# Mutating an antibody Fv against Mth938-like domain-containing protein

This site on Mth938-like domain-containing protein posed a problem of mixed chemistry. Acidic and basic side chains lay close to hydrophobic ones, across helices, strands and loops, and a binder had to fit against all of them without burying a charge that lacked a partner.

Target sequence: MIDSYSFGRIVIDGKTYTSDVIIYPDNVNDCWWRKSGHLLQNEDLTDVIQYNPEVLIVGTGDNGLMKVPNDTKQFLESKGIELISEETRKACDIYNKLKGRRKVVAAFHLTC

Starting Fv: VH: QVQLQQSDAELVKPGASVKISCKASGYTFTNQPIHWAKQKPEQGLEWIGYIKPANGDTKYNEKFKGKATLTADKSSSTAYMQLNSLTSEDSAVYFCKRGFLAHWGQGTTLTVSS VL: DIQMTQSPASLSVSVGETVTITCRASENIDDLLAWYQQKQGKSPQLLVYAASYLKDGVPSRFSGSGSGTQYSLKINSLQSEDFGSYYCQHSYRYPLTFGGGTRLEIK

The two are predicted to dock like this:
Amino acid sequence: MIDSYSFGRIVIDGKTYTSDVIIYPDNVNDCWWRKSGHLLQNEDLTDVIQYNPEVLIVGTGDNGLMKVPNDTKQFLESKGIELISEETRKACDIYNKLKGRRKVVAAFHLTC
Amino acid sequence: QVQLQQSDAELVKPGASVKISCKASGYTFTNQPIHWAKQKPEQGLEWIGYIKPANGDTKYNEKFKGKATLTADKSSSTAYMQLNSLTSEDSAVYFCKRGFLAHWGQGTTLTVSS
Amino acid sequence: DIQMTQSPASLSVSVGETVTITCRASENIDDLLAWYQQKQGKSPQLLVYAASYLKDGVPSRFSGSGSGTQYSLKINSLQSEDFGSYYCQHSYRYPLTFGGGTRLEIK
Repeated sequence: MIDSYSFGRIVIDGKTYTSDVIIYPDNVNDCWWRKSGHLLQNEDLTDVIQYNPEVLIVGTGDNGLMKVPNDTKQFLESKGIELISEETRKACDIYNKLKGRRKVVAAFHLTC
Repeated sequence: QVQLQQSDAELVKPGASVKISCKASGYTFTNQPIHWAKQKPEQGLEWIGYIKPANGDTKYNEKFKGKATLTADKSSSTAYMQLNSLTSEDSAVYFCKRGFLAHWGQGTTLTVSS
Repeated sequence: DIQMTQSPASLSVSVGETVTITCRASENIDDLLAWYQQKQGKSPQLLVYAASYLKDGVPSRFSGSGSGTQYSLKINSLQSEDFGSYYCQHSYRYPLTFGGGTRLEIK
């Protein structure tokens, strides 16, 4: 459950995180790093692909500035992973609605 | 790239059975459930049920239990719906659909006529 | 089963008008509602998921709103390609029932 989100800060199950995260059903990766800070590429999602969720929810930053290029969208689609991409505040809302109803993983950029 | 190709239209007699296919391509078939829906002409949509191809788990709308049987063949990436004891009320277009964000098959028209 | 009451059943409007279609659930569905568009002879296409979020590629003249048991789809500045049928569907619990549909016709 995502308890709150603001610029650069997310609270998940009562624990505070201040760096970008990947949220799995049973744990949080608080060390998520991307090769390019505002571009989500296939190599940034290797662990997500291995986990093989039904839905990947991407939070593109507080102002939605992180881009998900078509190559990444097509790659996820070829794996049968449905992509939801929204600015991070909206992505948090969608995550809370879908968690427990689908096999969902969330990858959130917390800042710009 | 993702495609759900359904079998051709069917014309069948009352009391018969039919098996409609939904062949998936462009993605890992076992990673998304396949849903089925019924649409009669000038009427709304009815949800029939789903199958999870990975393990064969199904869920049915109670209205269609005994009428519809959902199966999947992982080796051919194909989902199937069998409809039994057909009547004129079963004449409809039937759709398969993948996942939450909805990739739909093109529909299969079933006509049950004496 | 959750009953989905959609209104109006049909609507005759002109290009450029704004339309609102409503969907009422017989119980709380916690914003787990989708809107579909279906053009004559075609498969349904997803417009809105989770009550208010547009599927990627859907024009911004479409918007979804509502909560609890009351939901709406709004089409601003209607275009000729928007005519067809519209359906809501909840995904709160099984069976995943649809609304009865709204046929949107050119006046």

All structures and outcomes here were computed, and no affinity was measured. Each design was compared with the baseline, the best design up to that point. Binder residues are marked heavy or light and numbered sequentially along each chain, without an antibody numbering scheme.

## Design 1: light Y92L

Light Y92, in CDR-L3, packed against target R101 and hydrogen-bonded to it through its own backbone. With leucine there, binding was predicted to weaken. The backbone bond survived, but the packing went, as did the contact between light L32 and target K97. A flat ring probably supported the long arginine side chain better than a branched group could.

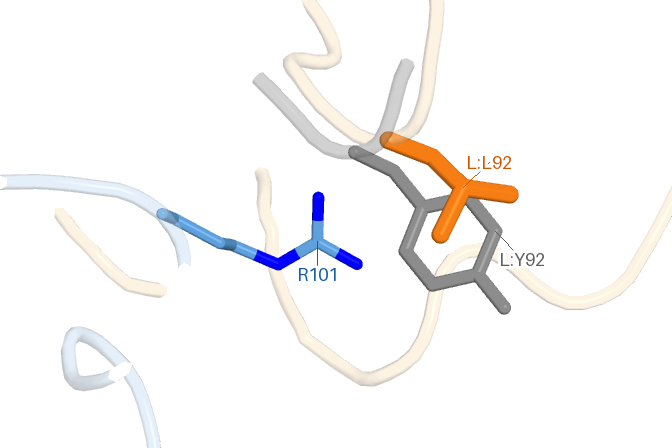
Light Y92L beside target R101, with the old side chain in gray, the new one in orange and target residues in blue. Only one of the repeated predictions is pictured each time, with dashes for its possible hydrogen bonds; the text follows the consensus of the predictions, so the two can differ.

## Design 2: heavy L101D

Heavy L101, in CDR-H3, made a backbone hydrogen bond to target E82 and packed against the strand residues E82 and I84. My read of the prediction for aspartate was a large loss of affinity. The complex could no longer be placed reliably. The mutation probably removed useful hydrophobic bulk while setting one carboxylate next to another.

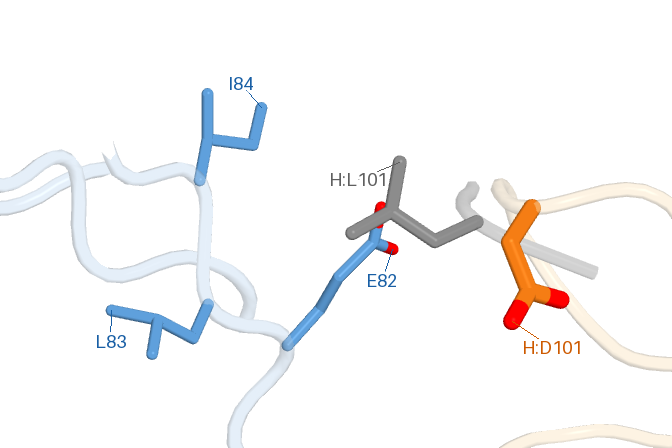
Heavy L101D with target E82, L83 and I84.

## Design 3: heavy F100R

Heavy F100, also in CDR-H3, bonded to target E82 through its backbone and rested its ring on target I84 and L98. For predicted binding, arginine was severely detrimental. No dependable binding mode emerged. A positive charge likely suited neither this hydrophobic patch nor the nearby target R101 and R102.

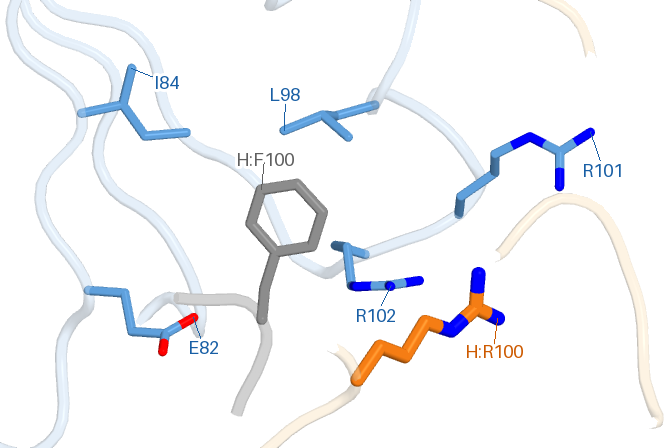
Heavy F100R laid onto the earlier design's pose, with target E82, I84, L98, R101 and R102.

## Design 4: heavy Q32K

Heavy Q32, in CDR-H1, hydrogen-bonded to the backbone of target E54 and G80 and packed on G80 and E82. Putting lysine in its place cut predicted binding sharply and left the docking uncertain. Despite the acidic neighbours, this spot seemed to need an amide, which can both donate and accept hydrogen bonds, whereas lysine only donates.

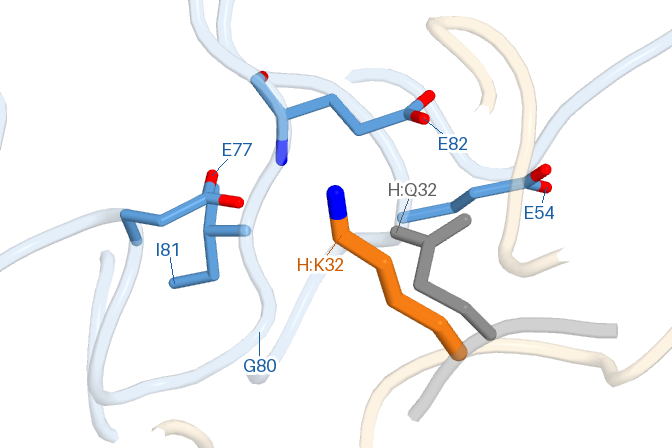
Heavy Q32K among target E54, E77, G80, I81 and E82.

## Design 5: heavy G26E

Heavy G26, in CDR-H1, only grazed target E77 and S78. I read the prediction for glutamate as no real difference in affinity, and the baseline stayed.

The new side chain found no lasting partner. Heavy A102 gained a backbone bond to target E82, while heavy Y27, T28 and N31 lost contacts with target G80, S78 and K79, respectively. The glutamate probably faced solvent, and the shifts around it may have balanced out.

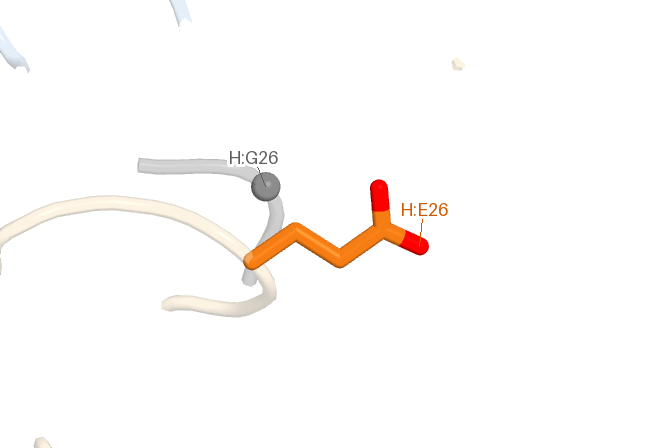
Heavy G26E, with no target residue close enough to be drawn.

## Design 6: heavy F100Y

Heavy F100 lay on target I84 and L98, with its backbone bonded to E82. For predicted binding, tyrosine was beneficial, and this design became the baseline.

Heavy Y100 kept those contacts and also packed on target R102. Heavy V2 gained a backbone bond to target E77, and heavy H103 lost its bond to that residue. Tyrosine plausibly preserved the hydrophobic fit while offering a more polar edge to the charged surroundings.

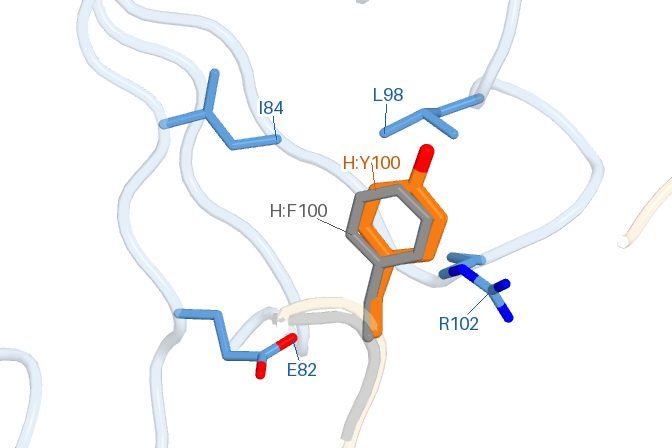
Heavy F100Y with target E82, I84, L98 and R102.

## Design 7: heavy N31Q

In this baseline, heavy N31 of CDR-H1 hydrogen-bonded to target N52 and to the backbone of P53, K79 and G80, and it packed on G80. Lengthening it to glutamine lowered predicted binding.

The amide still bonded to target N52 and P53 but no longer to K79 or G80. Heavy T28 came off target K79, and light L32 came off K97. The extra methylene probably carried the amide past its best position.

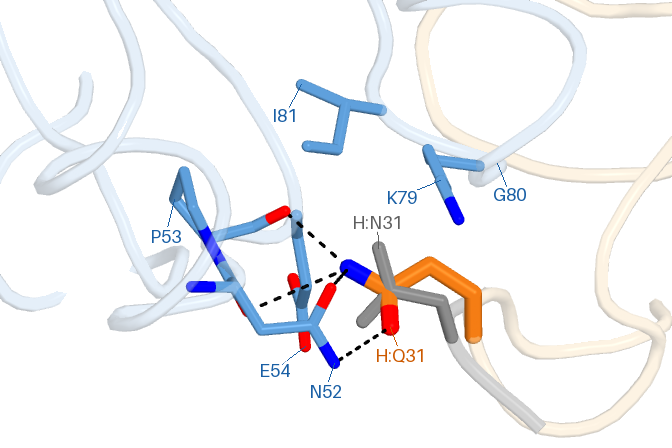
Heavy N31Q with target N52, P53, E54, K79, G80 and I81.

## Design 8: light S91D

Light S91, in CDR-L3, made only glancing contact with target R101 and R102. My read of the prediction for aspartate was a large gain in affinity. The mutation joined heavy F100Y in the baseline.

Light D91 formed a salt bridge with target R102. A short acid apparently had the reach to pair with this basic loop, and replacing a nearly idle serine sacrificed little.

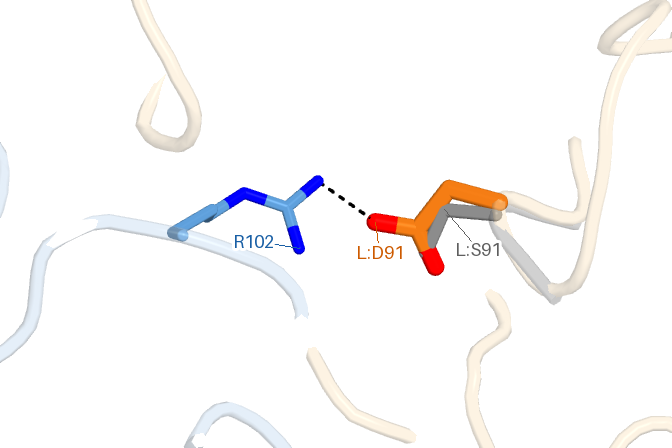
Light S91D beside target R102.

## Design 9: heavy N31K

Heavy N31 now bonded to target N52 and the K79 backbone and packed on G80. For predicted binding, lysine was strongly detrimental.

It lay against target N52 and G80 without hydrogen bonds. Heavy T28 lost its packing on target K79, and light D56 lost its salt bridge to K73. A long, charged chain seemed a poor substitute for a compact amide at this polar spot.

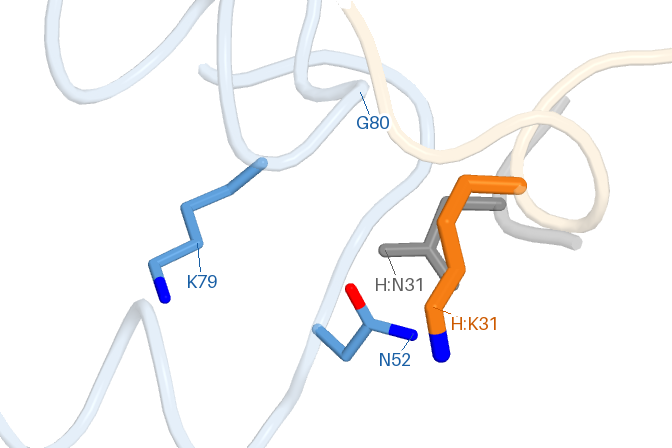
Heavy N31K with target N52, K79 and G80.

## Design 10: light Y49R

Light Y49, a framework residue, packed on target I84 and I94. With arginine there, predicted binding fell steeply, and the model settled on no trustworthy arrangement. The ring had probably covered the isoleucines in a way that a flexible, charged side chain could not, even with target E86 nearby.

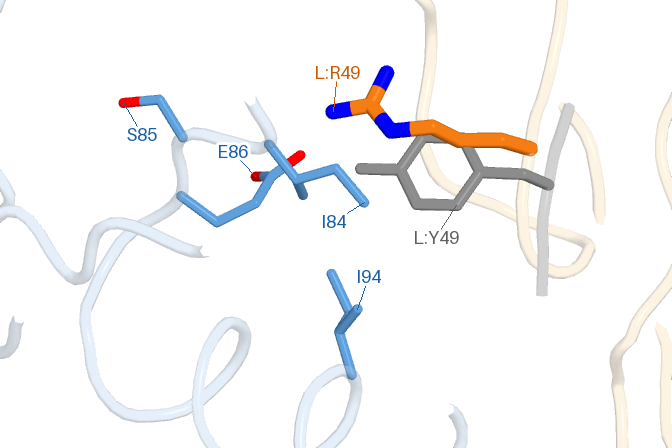
Light Y49R with target I84, S85, E86 and I94.

## Design 11: heavy N31S

Heavy N31 linked target N52 to the K79 backbone through hydrogen bonds and leaned on G80. I read the prediction for serine as a loss of affinity. Serine kept the same partners, so the contacts did not explain the result. Its shorter reach may have made the bonds less favorable.

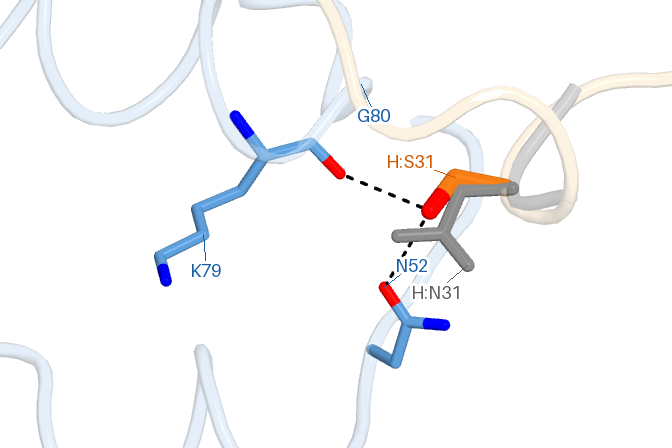
Heavy N31S with target N52, K79 and G80.

## Design 12: heavy T28N

Heavy T28, in CDR-H1, made a backbone-to-backbone hydrogen bond with target S78 and packed on K79. For predicted binding, asparagine was neutral, and the baseline kept threonine. Both contacts persisted, probably because a main-chain bond depends little on which small polar side chain is attached.

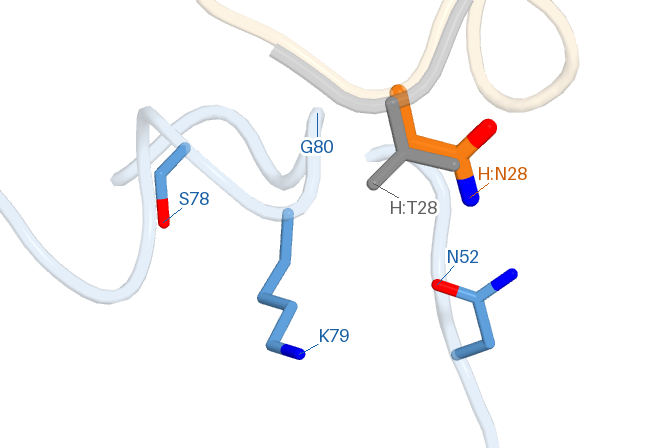
Heavy T28N with target N52, S78, K79 and G80.

## Design 13: heavy Y100F

Heavy Y100 packed on target I84, L98 and R102 and bonded to E82 through its backbone. Returning it to phenylalanine, now with light D91 present, reduced predicted binding.

Phenylalanine retained all those contacts, while heavy R98 gained a salt bridge and heavy H103 a hydrogen bond to target E77. Touching R102 therefore could not alone explain the preference for tyrosine. The hydroxyl seemed to help in both backgrounds, although no specific bond accounted for it.

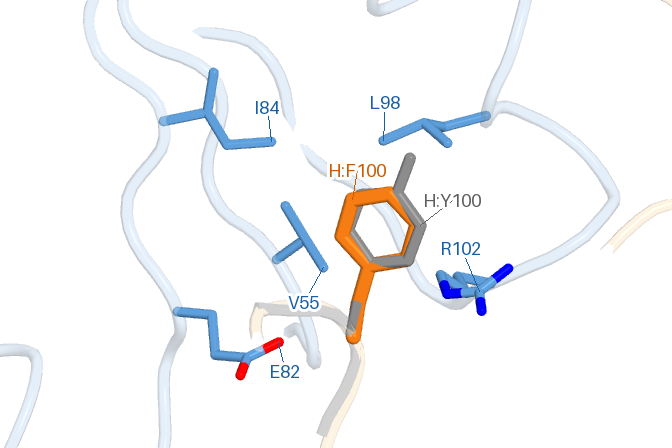
Heavy Y100F with target V55, E82, I84, L98 and R102.

## Design 14: light L32Y

Light L32, in CDR-L1, packed on target K97 and R101. My read of the prediction for tyrosine was a drop in affinity.

The ring kept that packing and added a hydrogen bond to the K97 backbone, and light D91 gained a backbone bond to target R101. However, light Y92 lost its packing on R101. The larger residue may have crowded out a contact worth more than the new bonds.

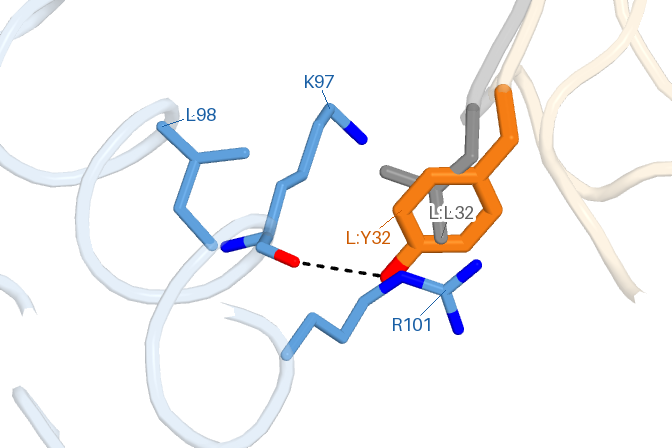
Light L32Y with target K97, L98 and R101.

## Design 15: heavy G99K

Heavy G99, in CDR-H3, scarcely reached target E82. For predicted binding, lysine was highly detrimental, and no convincing complex was obtained. There may have been no room for a side chain, or the loop may have needed glycine's backbone freedom to position heavy Y100 and L101.

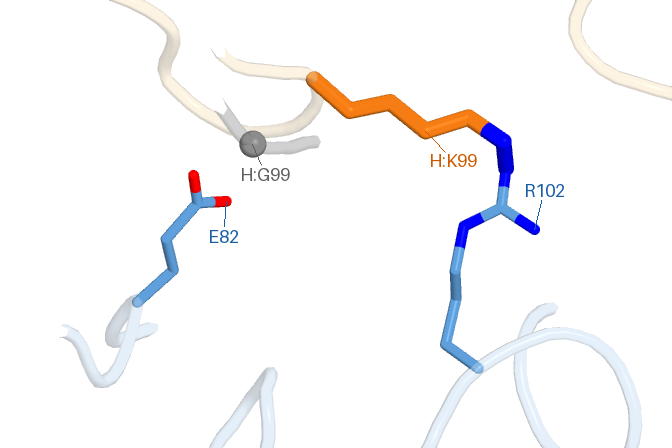
Heavy G99K with target E82 and R102.

## Design 16: heavy L101F

Heavy L101 sat against target E82 and I84, its backbone bonded to E82. Enlarging it to phenylalanine caused a large predicted loss of binding.

The ring kept those contacts, but heavy Y100 lost its packing on target I84 and heavy Q32 its packing on E54. Hydrophobicity alone appeared insufficient, since the extra bulk probably unsettled the surrounding fit.

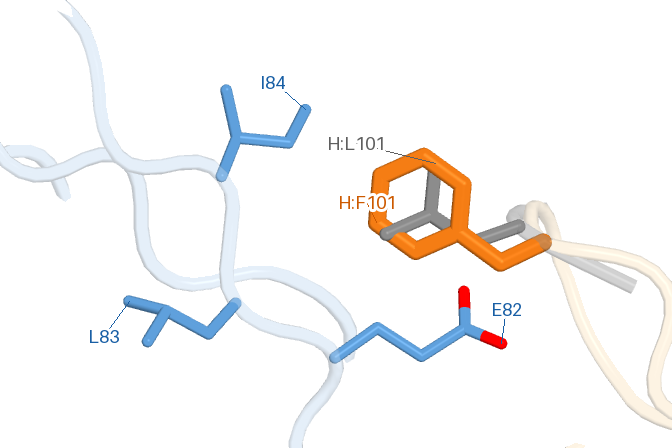
Heavy L101F with target E82, L83 and I84.

## Design 17: heavy L101T

The baseline again offered heavy L101, with its backbone bond to target E82 and its packing on E82 and I84. I read the prediction for threonine as a large loss of affinity.

Threonine kept the backbone bond and the I84 contact but traded packing on E82 for a side-chain hydrogen bond. Heavy R98 and H103 gained polar contacts with target E77, and light Y49 with E86, while heavy Q32 lost its packing on E54. Together with the aspartate and phenylalanine results, this suggested a need for leucine's particular size and nonpolar shape.

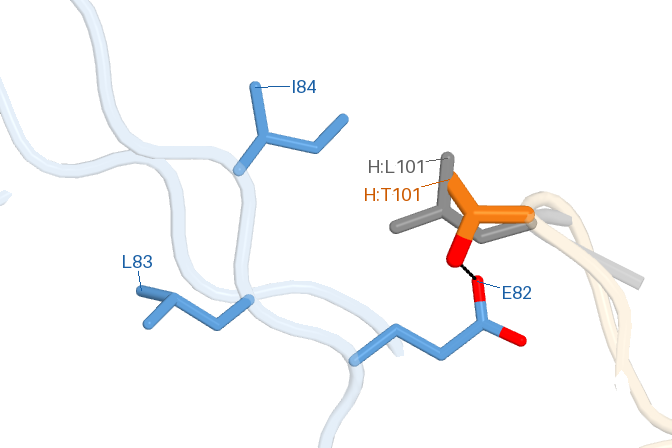
Heavy L101T with target E82, L83 and I84.

## Design 18: heavy N31G

Heavy N31 hydrogen-bonded to target N52 and the K79 backbone and packed on G80. For predicted binding, glycine was detrimental.

It merely brushed target P53, E54 and G80. Heavy P33 gained packing on target E54, and light D56 lost its salt bridge to K73. Removing the side chain removed its hydrogen bonds, and asparagine seemed to fit here better than any longer or shorter residue tried.

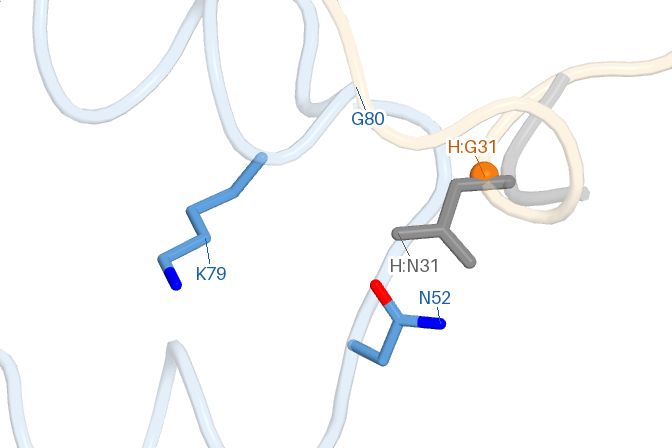
Heavy N31G with target N52, K79 and G80.

## The final design

The best design was Design 8, carrying heavy F100Y and light S91D. It was predicted to bind far better than the starting Fv, and its interface was modelled with confidence.

Final Fv: VH: QVQLQQSDAELVKPGASVKISCKASGYTFTNQPIHWAKQKPEQGLEWIGYIKPANGDTKYNEKFKGKATLTADKSSSTAYMQLNSLTSEDSAVYFCKRGYLAHWGQGTTLTVSS VL: DIQMTQSPASLSVSVGETVTITCRASENIDDLLAWYQQKQGKSPQLLVYAASYLKDGVPSRFSGSGSGTQYSLKINSLQSEDFGSYYCQHDYRYPLTFGGGTRLEIK

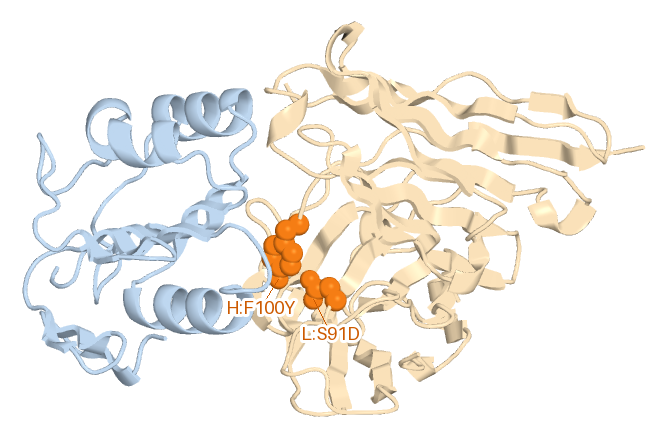
The whole final complex, with the target in pale blue, the binder in pale orange and the side chains that differ from the start as orange spheres.

## What the predictions favored at this site

At the centre, the predictions favored CDR-H3 backbone bonds to target E82 and close hydrophobic packing around I84. That meant an aromatic ring at heavy 100, preferably tyrosine, leucine at heavy 101, and light Y49 over target I84 and I94. Glycine was preferred to lysine at heavy 99.

Along the target's basic stretch, they favored a short acid at light 91 paired with R102, a ring at light 92 against R101, and leucine at light 32 against K97 and R101. The final model also held salt bridges from light D31, light D56 and heavy R98 to target K97, K73 and E82, respectively, though these positions were never varied.

Near target N52, E54, K79 and G80, they favored neutral amides: asparagine at heavy 31 and glutamine at heavy 32. Heavy 26 and 28 tolerated the substitutions tried.

The predictions disfavored charges in the hydrophobic centre, lysine in place of the amides, and extra bulk at heavy 101 or light 32. Added hydrogen bonds did not compensate where existing packing was lost. The largest predicted gain came from giving a barely used position a charge that matched its neighbour on the target.